Mutating a minibinder against a Desulfurococcaceae DNA repair methyltransferase

The most distinctive residue at this site is a loop isoleucine, the first of three in a row, just after two lysines and a proline. It belongs to the target, methylated-DNA--protein-cysteine methyltransferase from Desulfurococcaceae. Structures and binding changes alike come from computer predictions, not lab measurements.

Target sequence: MLVLEPNKGFLRKADKKELYEAIYILTMLIPIGKVTTYKSIAKVLGVHPRLVGIALKKNKKPIIIPCHRVISSDGSIRGYSVGGKNVKKKLLEIEGVRIIGEKVDPKYIIDISEQLIS

Starting 84-residue minibinder: DEEEEEEEEFLKIIEELLKEFEKDPGMTAEEIVELLKKFFPNFAEFKATPDGGLEISFKGAKRYWPSKDFLEKYLKELKKIFSQ

Folding the sequences together gives this model.
């Protein structure tokens, strides 16, 4: 991921903090009652989906950054780091997301790029 | 060790928030904003919404909480994780 240096007007490779912040900002754009995928976020940022998963696992402020709203592209809620998949499932159900077994109903899955258009 | 300390601090924040909600069941959105500012003073911005909810801003991105009851339910689920 490339960033514009704000005081110098040149492009450079994002550092780890900037990559994590970009992932968290995109995660903030997911509305309550919806989810997106690691792949969807990774595509927007031009990074590997594994990096998205690592950054969300390190989120220690879930009141602010709703990392539970990011799932695997097959609809699986696996891979949640804060409290495991059972917590992620319960948090999503509180938000009105329908889950059948371990998979989110596709009706609730959005492409995060759609949040950037409006 | 650093991650473990952050988890302990977060659990403490959750417990303190839940205690405050229990003390004042009629706590207003504005009062909740002041509590959140206390616990997250330099990370995000907080604002009460006219409908009794909360808006949290992080680096210009916004997240909404529809009510105190919704936030309280969410925090109770998070507390269960860290108490296991």
């Amino acid at each position: 991921m490339l960033v514009l240096e704000p005081n110098k007007g040149f492009l450079r490779k994002a550092d780890k903090k900037e990559l994590y912040e970009a992932i968290y900002i995109l995660t903030m754009l997911i509305p309550i009652g919806k989810v997106t995928t690691y792949k969807s976020i990774a595509k927007v940022l031009g990074v590997h989906p594994r990096l998205v998963g690592i950054a969300l696992k390190k989120n220690k402020k879930p009141i602010i950054i709703p990392c539970h709203r990011v799932i695997s592209s097959d609809g699986s809620i696996r891979g949640y780091s804060v409290g495991g998949k059972n917590v992620k499932k319960k948090l999503l159900e509180i938000e009105g997301v329908r889950i059948i077994g371990e998979k989110v109903d596709p009706k609730y899955i959005i492409d995060i790029s759609e949040q950037l258009i409006s | 060790d650093e991650e473990e300390e952050e988890e302990e601090e977060f659990l403490k924040i959750i417990e303190e928030l839940l205690k405050e909600f229990e003390k004042d069941p009629g706590m207003t959105a504005e009062e909740i904003v002041e509590l959140l500012k206390k616990f997250f003073p330099n990370f995000a911005e907080f604002k009460a919404t006219p409908d009794g909810g909360l808006e949290i801003s992080f680096k210009g991105a916004k997240r909404y909480w529809p009510s105190k009851d919704f936030l309280e339910k969410y925090l109770k689920e998070l507390k269960k994780i860290f108490s296991q």

Each variant is compared with the parent sequence, meaning the best design so far. Mutated residues always belong to the binder, and the partners they touch belong to the target.

1. Lys62→Val changes a strand 3 residue that only grazes target Met28. The predicted effect is negative, so the starting design remains the parent. The variant cannot be placed reliably on the target, and such a marginal contact does not explain why.

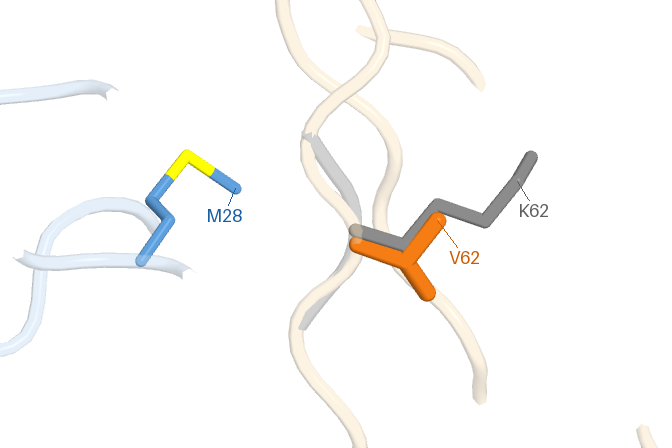
Lys62→Val near target Met28, with the old side chain gray, the new one orange and the target blue. Dashes in these pictures mark polar contacts in a single prediction; the description keeps to bonds found in a majority of the models.

2. Trp65→Phe + Ile81→Gln alters strand 3, where tryptophan rests on target Ile63 and hydrogen-bonds to its backbone, and helix 3, where isoleucine touches Gly83 and Val87. The pair has a positive predicted effect and becomes the parent. Phe65 keeps the packing without the hydrogen bond, while Gln81 lies against Val82 and Gly83 and bonds to the Gly83 backbone. Binder Arg63 also gains contact with Ile64 and a salt bridge to Glu95. The new polar interactions may help, but neither mutation can be credited alone.

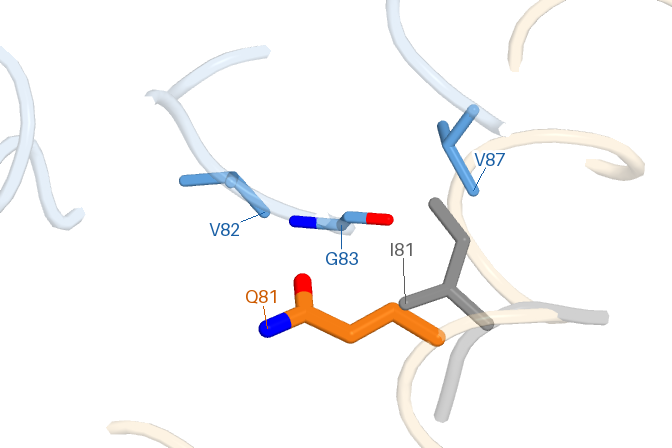
Ile81→Gln with target Val82, Gly83 and Val87.

3. Phe10→Arg + Lys59→Gly + Glu77→Lys replaces a helix 1 ring on target Pro62 and Ile63, a loop lysine on Ile25, and a helix 3 glutamate on Lys90 and Leu91. The predicted effect is strongly negative, and the parent stays. No trustworthy binding arrangement emerges. Adding positive charge near target lysines is a plausible cause, though the glycine could also loosen its loop.

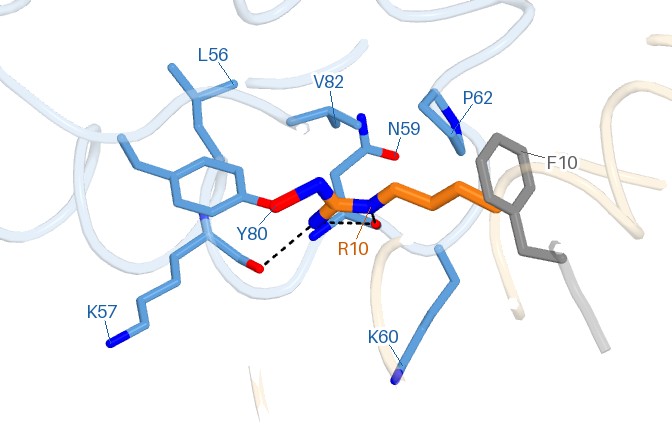
Phe10→Arg with target residues including Lys57, Lys60, Pro62 and Tyr80.

4. Phe10→Glu changes only that helix 1 ring on target Pro62 and Ile63. Here the predicted effect is strongly positive, and the mutation is carried forward. Glu10 keeps both contacts, adds Lys61 and hydrogen-bonds to the Ile63 backbone. Packing shifts around it, with binder Ile14 and Leu78 reaching Ile63 as binder Ile56 and Phe65 leave it. A carboxylate can accept a backbone hydrogen bond that phenylalanine cannot, and it probably suits the positive charge of target Lys60 and Lys61.

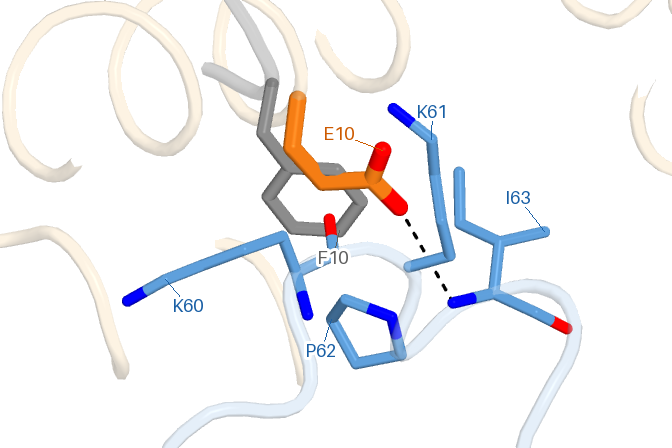
Phe10→Glu with target Lys60, Lys61, Pro62 and Ile63.

5. Phe40→Tyr + Phe43→Tyr + Phe82→Tyr adds hydroxyls to three rings. Loop residues Phe40 and Phe43 touch target Lys61 and Ile64, Phe40 also touches Ile63, and Phe82 in helix 3 sits on Pro62. With a positive predicted effect, this becomes the parent sequence. Both loop tyrosines hold Lys61 and Ile64, though Tyr40 leaves Ile63 and Tyr82 only skims Pro62. Binder Phe58 gains Ile64. Tyrosine may suit a partly exposed rim, but the contacts offer no clear explanation.

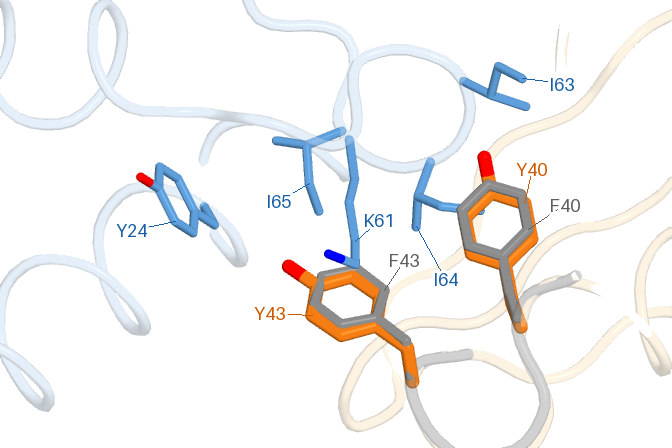
Phe40→Tyr + Phe43→Tyr with target Tyr24, Lys61, Ile63, Ile64 and Ile65.

6. Phe58→Trp enlarges a strand 2 ring that touches target Glu21, Ile25, Met28, Ile64 and Ile65. The predicted effect is neutral, so phenylalanine stays. Tryptophan keeps those partners and adds Tyr24. Binder Ile56 and Arg63 gain contacts on the isoleucine loop, but binder Ala44 and Phe46 lose Ile64, so the changes may cancel.

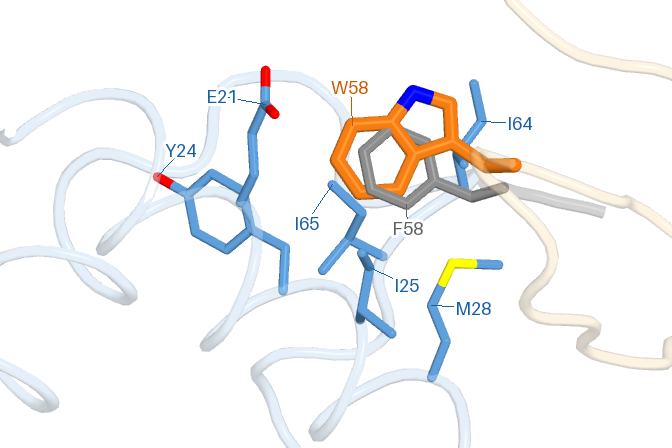
Phe58→Trp with target Glu21, Tyr24, Ile25, Met28, Ile64 and Ile65.

7. Phe58→Ile + Arg63→Met + Tyr74→Phe changes that same ring and two hydrogen-bonding residues. Arg63 in strand 3 touches target Met28 and Pro66, bonds to the Ile63 backbone and pairs with Glu95. Tyr74 in helix 3 bonds to the Pro62 backbone and rests on His68 and Leu91. The predicted effect is negligible, and the parent is kept. Ile58 retains only Ile25 and Met28, Met63 makes glancing contacts, and Phe74 keeps its packing without the bond. Removing the arginine's charge from beside target Arg69 may offset these losses.

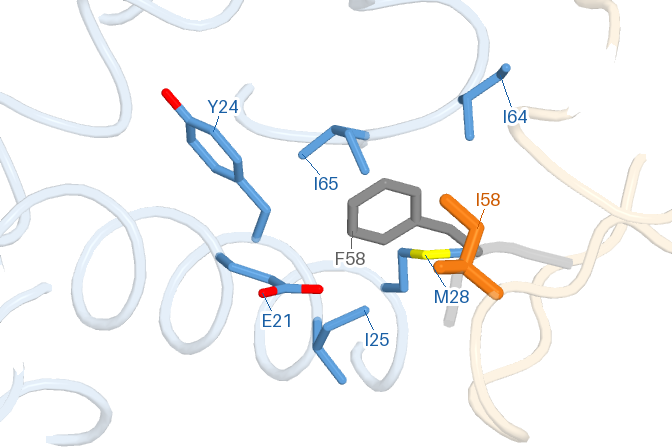
Phe58→Ile with target Glu21, Tyr24, Ile25, Met28, Ile64 and Ile65.

8. Glu7→Asp + Glu77→Ala shortens a helix 1 residue salt-bridged to target Lys60 and a helix 3 residue lying on Lys90, Leu91 and Ile94. Their joint predicted effect is neutral, and neither is adopted. Asp7 preserves the salt bridge and Ala77 still touches Lys90 and Leu91, which may be all these positions need.

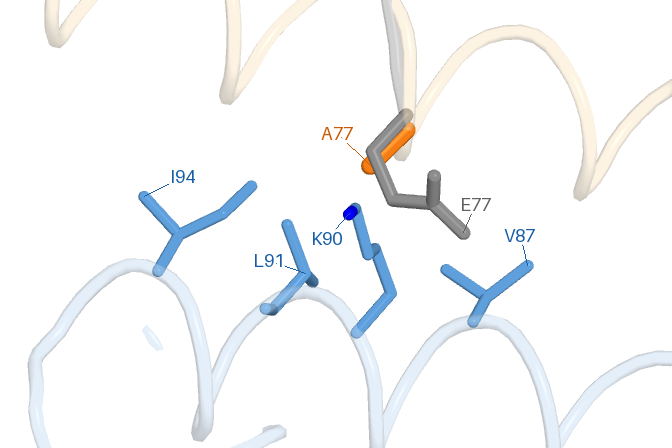
Glu77→Ala with target Val87, Lys90, Leu91 and Ile94.

9. Phe46→His + Ile56→Thr + Phe70→Ser replaces residues in strands 1 and 2 that meet target Ile64, plus a helix 3 ring on Ile32, Ile94 and Glu95. The parent stays, as the predicted effect is strongly negative. Thr56 still reaches Ile64, but His46 and Ser70 make no lasting target contact. Lost hydrophobic packing is the likely cause, though each mutation's share is unknown.

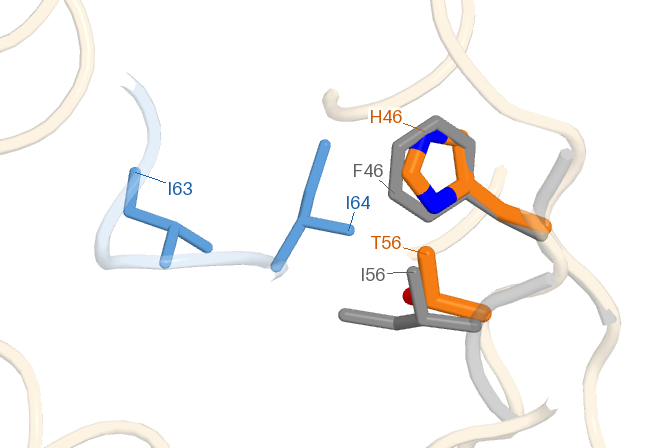
Phe46→His + Ile56→Thr with target Ile63 and Ile64.

10. Glu10→Lys + Leu17→Gly + Glu77→Pro changes the glutamate bonded to the target Ile63 backbone, a helix 1 leucine that brushes Ile63, and the glutamate on Lys90, Leu91 and Ile94. The predicted effect is again strongly negative, and the variant is dropped. It gives no dependable complex to inspect. Lysine cannot accept the hydrogen bond and may repel the target's lysines, while glycine and proline both tend to destabilize helices, so any of the three could contribute.

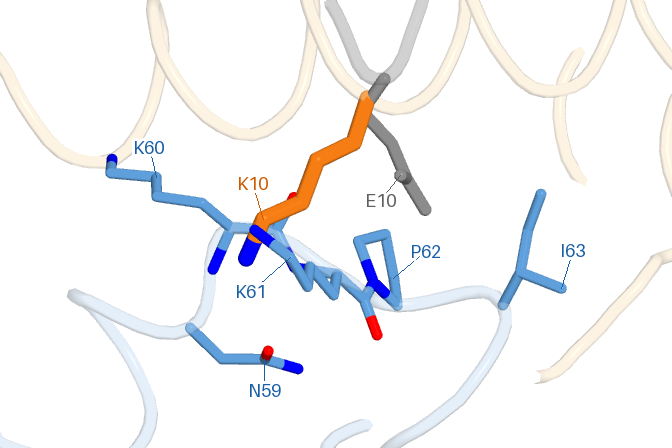
Glu10→Lys overlaid on the parent's pose, with target Asn59, Lys60, Lys61, Pro62 and Ile63.

11. Ser83→Trp puts a large ring near the binder's C-terminus, where serine just reaches target Val82. There is essentially no predicted effect, so serine stays. Tryptophan makes the same faint contact, suggesting that the extra bulk finds nothing to fill.

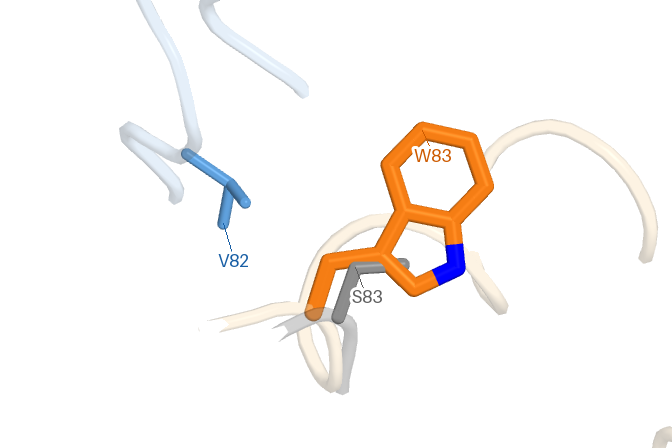
Ser83→Trp with target Val82.

12. Tyr74→Thr + Glu77→Ile alters helix 3, where tyrosine contacts the target Pro62 backbone, His68 and Leu91, and glutamate contacts Lys90, Leu91 and Ile94. The predicted effect comes out neutral, leaving the parent unchanged. Thr74 only grazes Leu91 and Ile94, and binder Arg63 loses its salt bridge. Ile77 adds Val87 and binder Leu78 gains Leu91, so new hydrophobic contact may compensate.

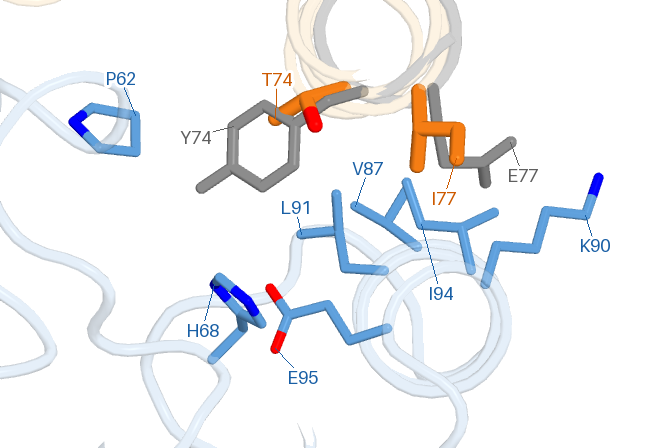
Tyr74→Thr + Glu77→Ile with target residues including Pro62, His68, Val87, Leu91 and Ile94.

13. Ala61→Lys + Phe70→Asp replaces a strand 3 alanine on target Met28 and the ring on Ile32, Ile94 and Glu95. This pair has a negative predicted effect and is not kept. Lys61 spreads across Ile25, Met28 and Leu29, but Asp70 has no stable partner, and binder Glu10 loses its backbone hydrogen bond. As in variant 9, removing Phe70 is a reasonable suspect, although it is never changed alone.

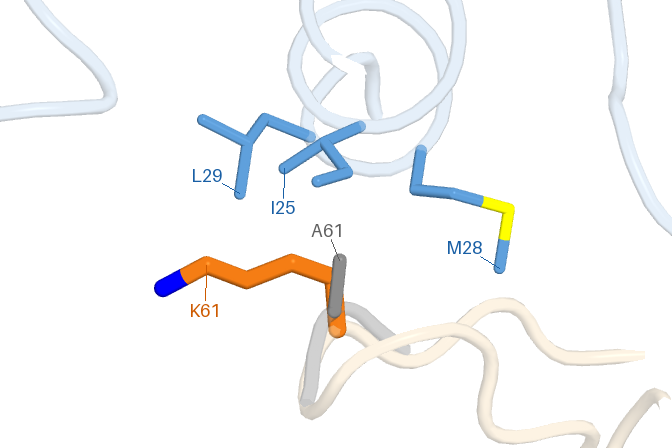
Ala61→Lys with target Ile25, Met28 and Leu29.

14. Glu7→Asp + Gln81→Glu shortens the partner of target Lys60 and puts a charge on a helix 3 position that now only brushes Val82 and Val87. The predicted effect is neutral, so the parent stands. Asp7 keeps the salt bridge, while Glu81 meets Gly83 and Val87 and bonds to the Gly84 backbone. Binder Lys59 loses its salt bridge to Glu21, perhaps balancing that gain.

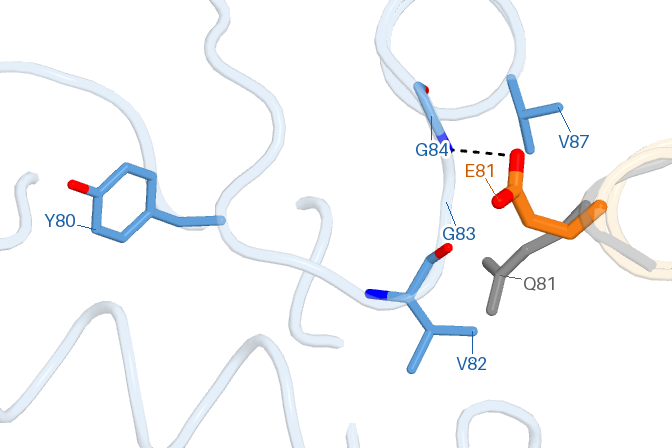
Gln81→Glu with target Tyr80, Val82, Gly83, Gly84 and Val87.

15. Tyr64→Phe removes a hydroxyl from a strand 3 residue at the fringe of target Ile32. Tyrosine is retained, the predicted effect being negligible. Phenylalanine is equally peripheral, so the hydroxyl probably does little at the interface.

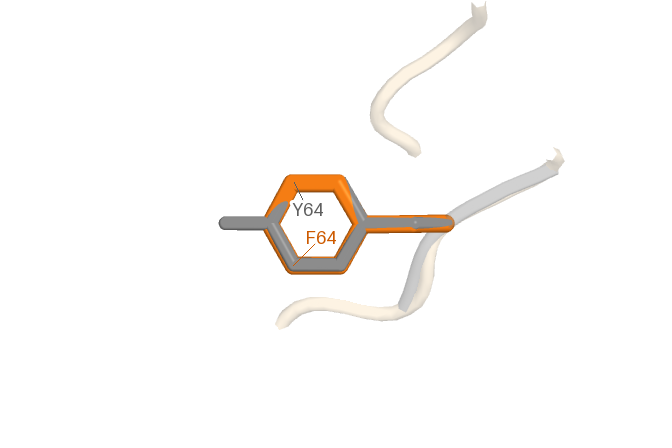
Tyr64→Phe, with no target residue close enough to be drawn.

16. Ile14→Leu + Lys59→Arg changes a helix 1 residue on target Ile63 and the loop lysine that touches Ile25 and pairs with Glu21. The predicted effect is neutral, and neither is carried forward. Leu14 and Arg59 keep the same partners, presumably because each preserves the old side chain's chemistry.

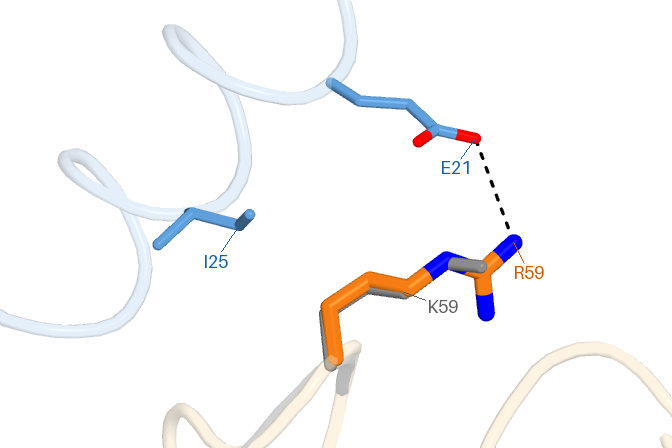
Lys59→Arg with target Glu21 and Ile25.

The best design overall is variant 5, which carries Phe10→Glu + Phe40→Tyr + Phe43→Tyr + Trp65→Phe + Ile81→Gln + Phe82→Tyr. Relative to the start, the predicted effect is strongly positive, and the interface is modelled with confidence.

Final sequence: DEEEEEEEEELKIIEELLKEFEKDPGMTAEEIVELLKKFYPNYAEFKATPDGGLEISFKGAKRYFPSKDFLEKYLKELKKQYSQ

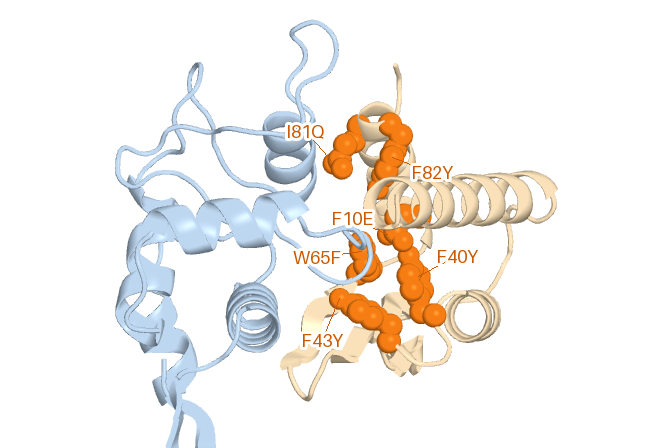
The whole final complex, with the target pale blue, the binder pale orange and side chains that differ from the start as orange spheres.

The predictions favor a binder that surrounds the target's Pro62 to Ile65 loop with hydrophobic side chains while offering polar partners to its backbone and neighboring lysines. The clearest preference is glutamate at binder position 10, the only single mutation with a positive predicted effect. Nearby, either acid at position 7 pairs with target Lys60. Binder Ile14, Leu75 and Leu78 cover target Ile63, while binder Tyr40, Tyr43, Phe46 and Ile56 cover Ile64. Binder Phe70 supplies a ring against Ile32 and Ile94.

Other binder positions look more forgiving. Position 58 accepts different hydrophobic sizes, and Arg63, Tyr74 and Glu77 can be replaced in some combinations without a predicted cost. The predictions argue against valine at position 62. Less certainly, since these changes come in groups, they also disfavor positive charge at position 10, polar replacements at 46, 56 and 70, and glycine or proline within the contacting helices.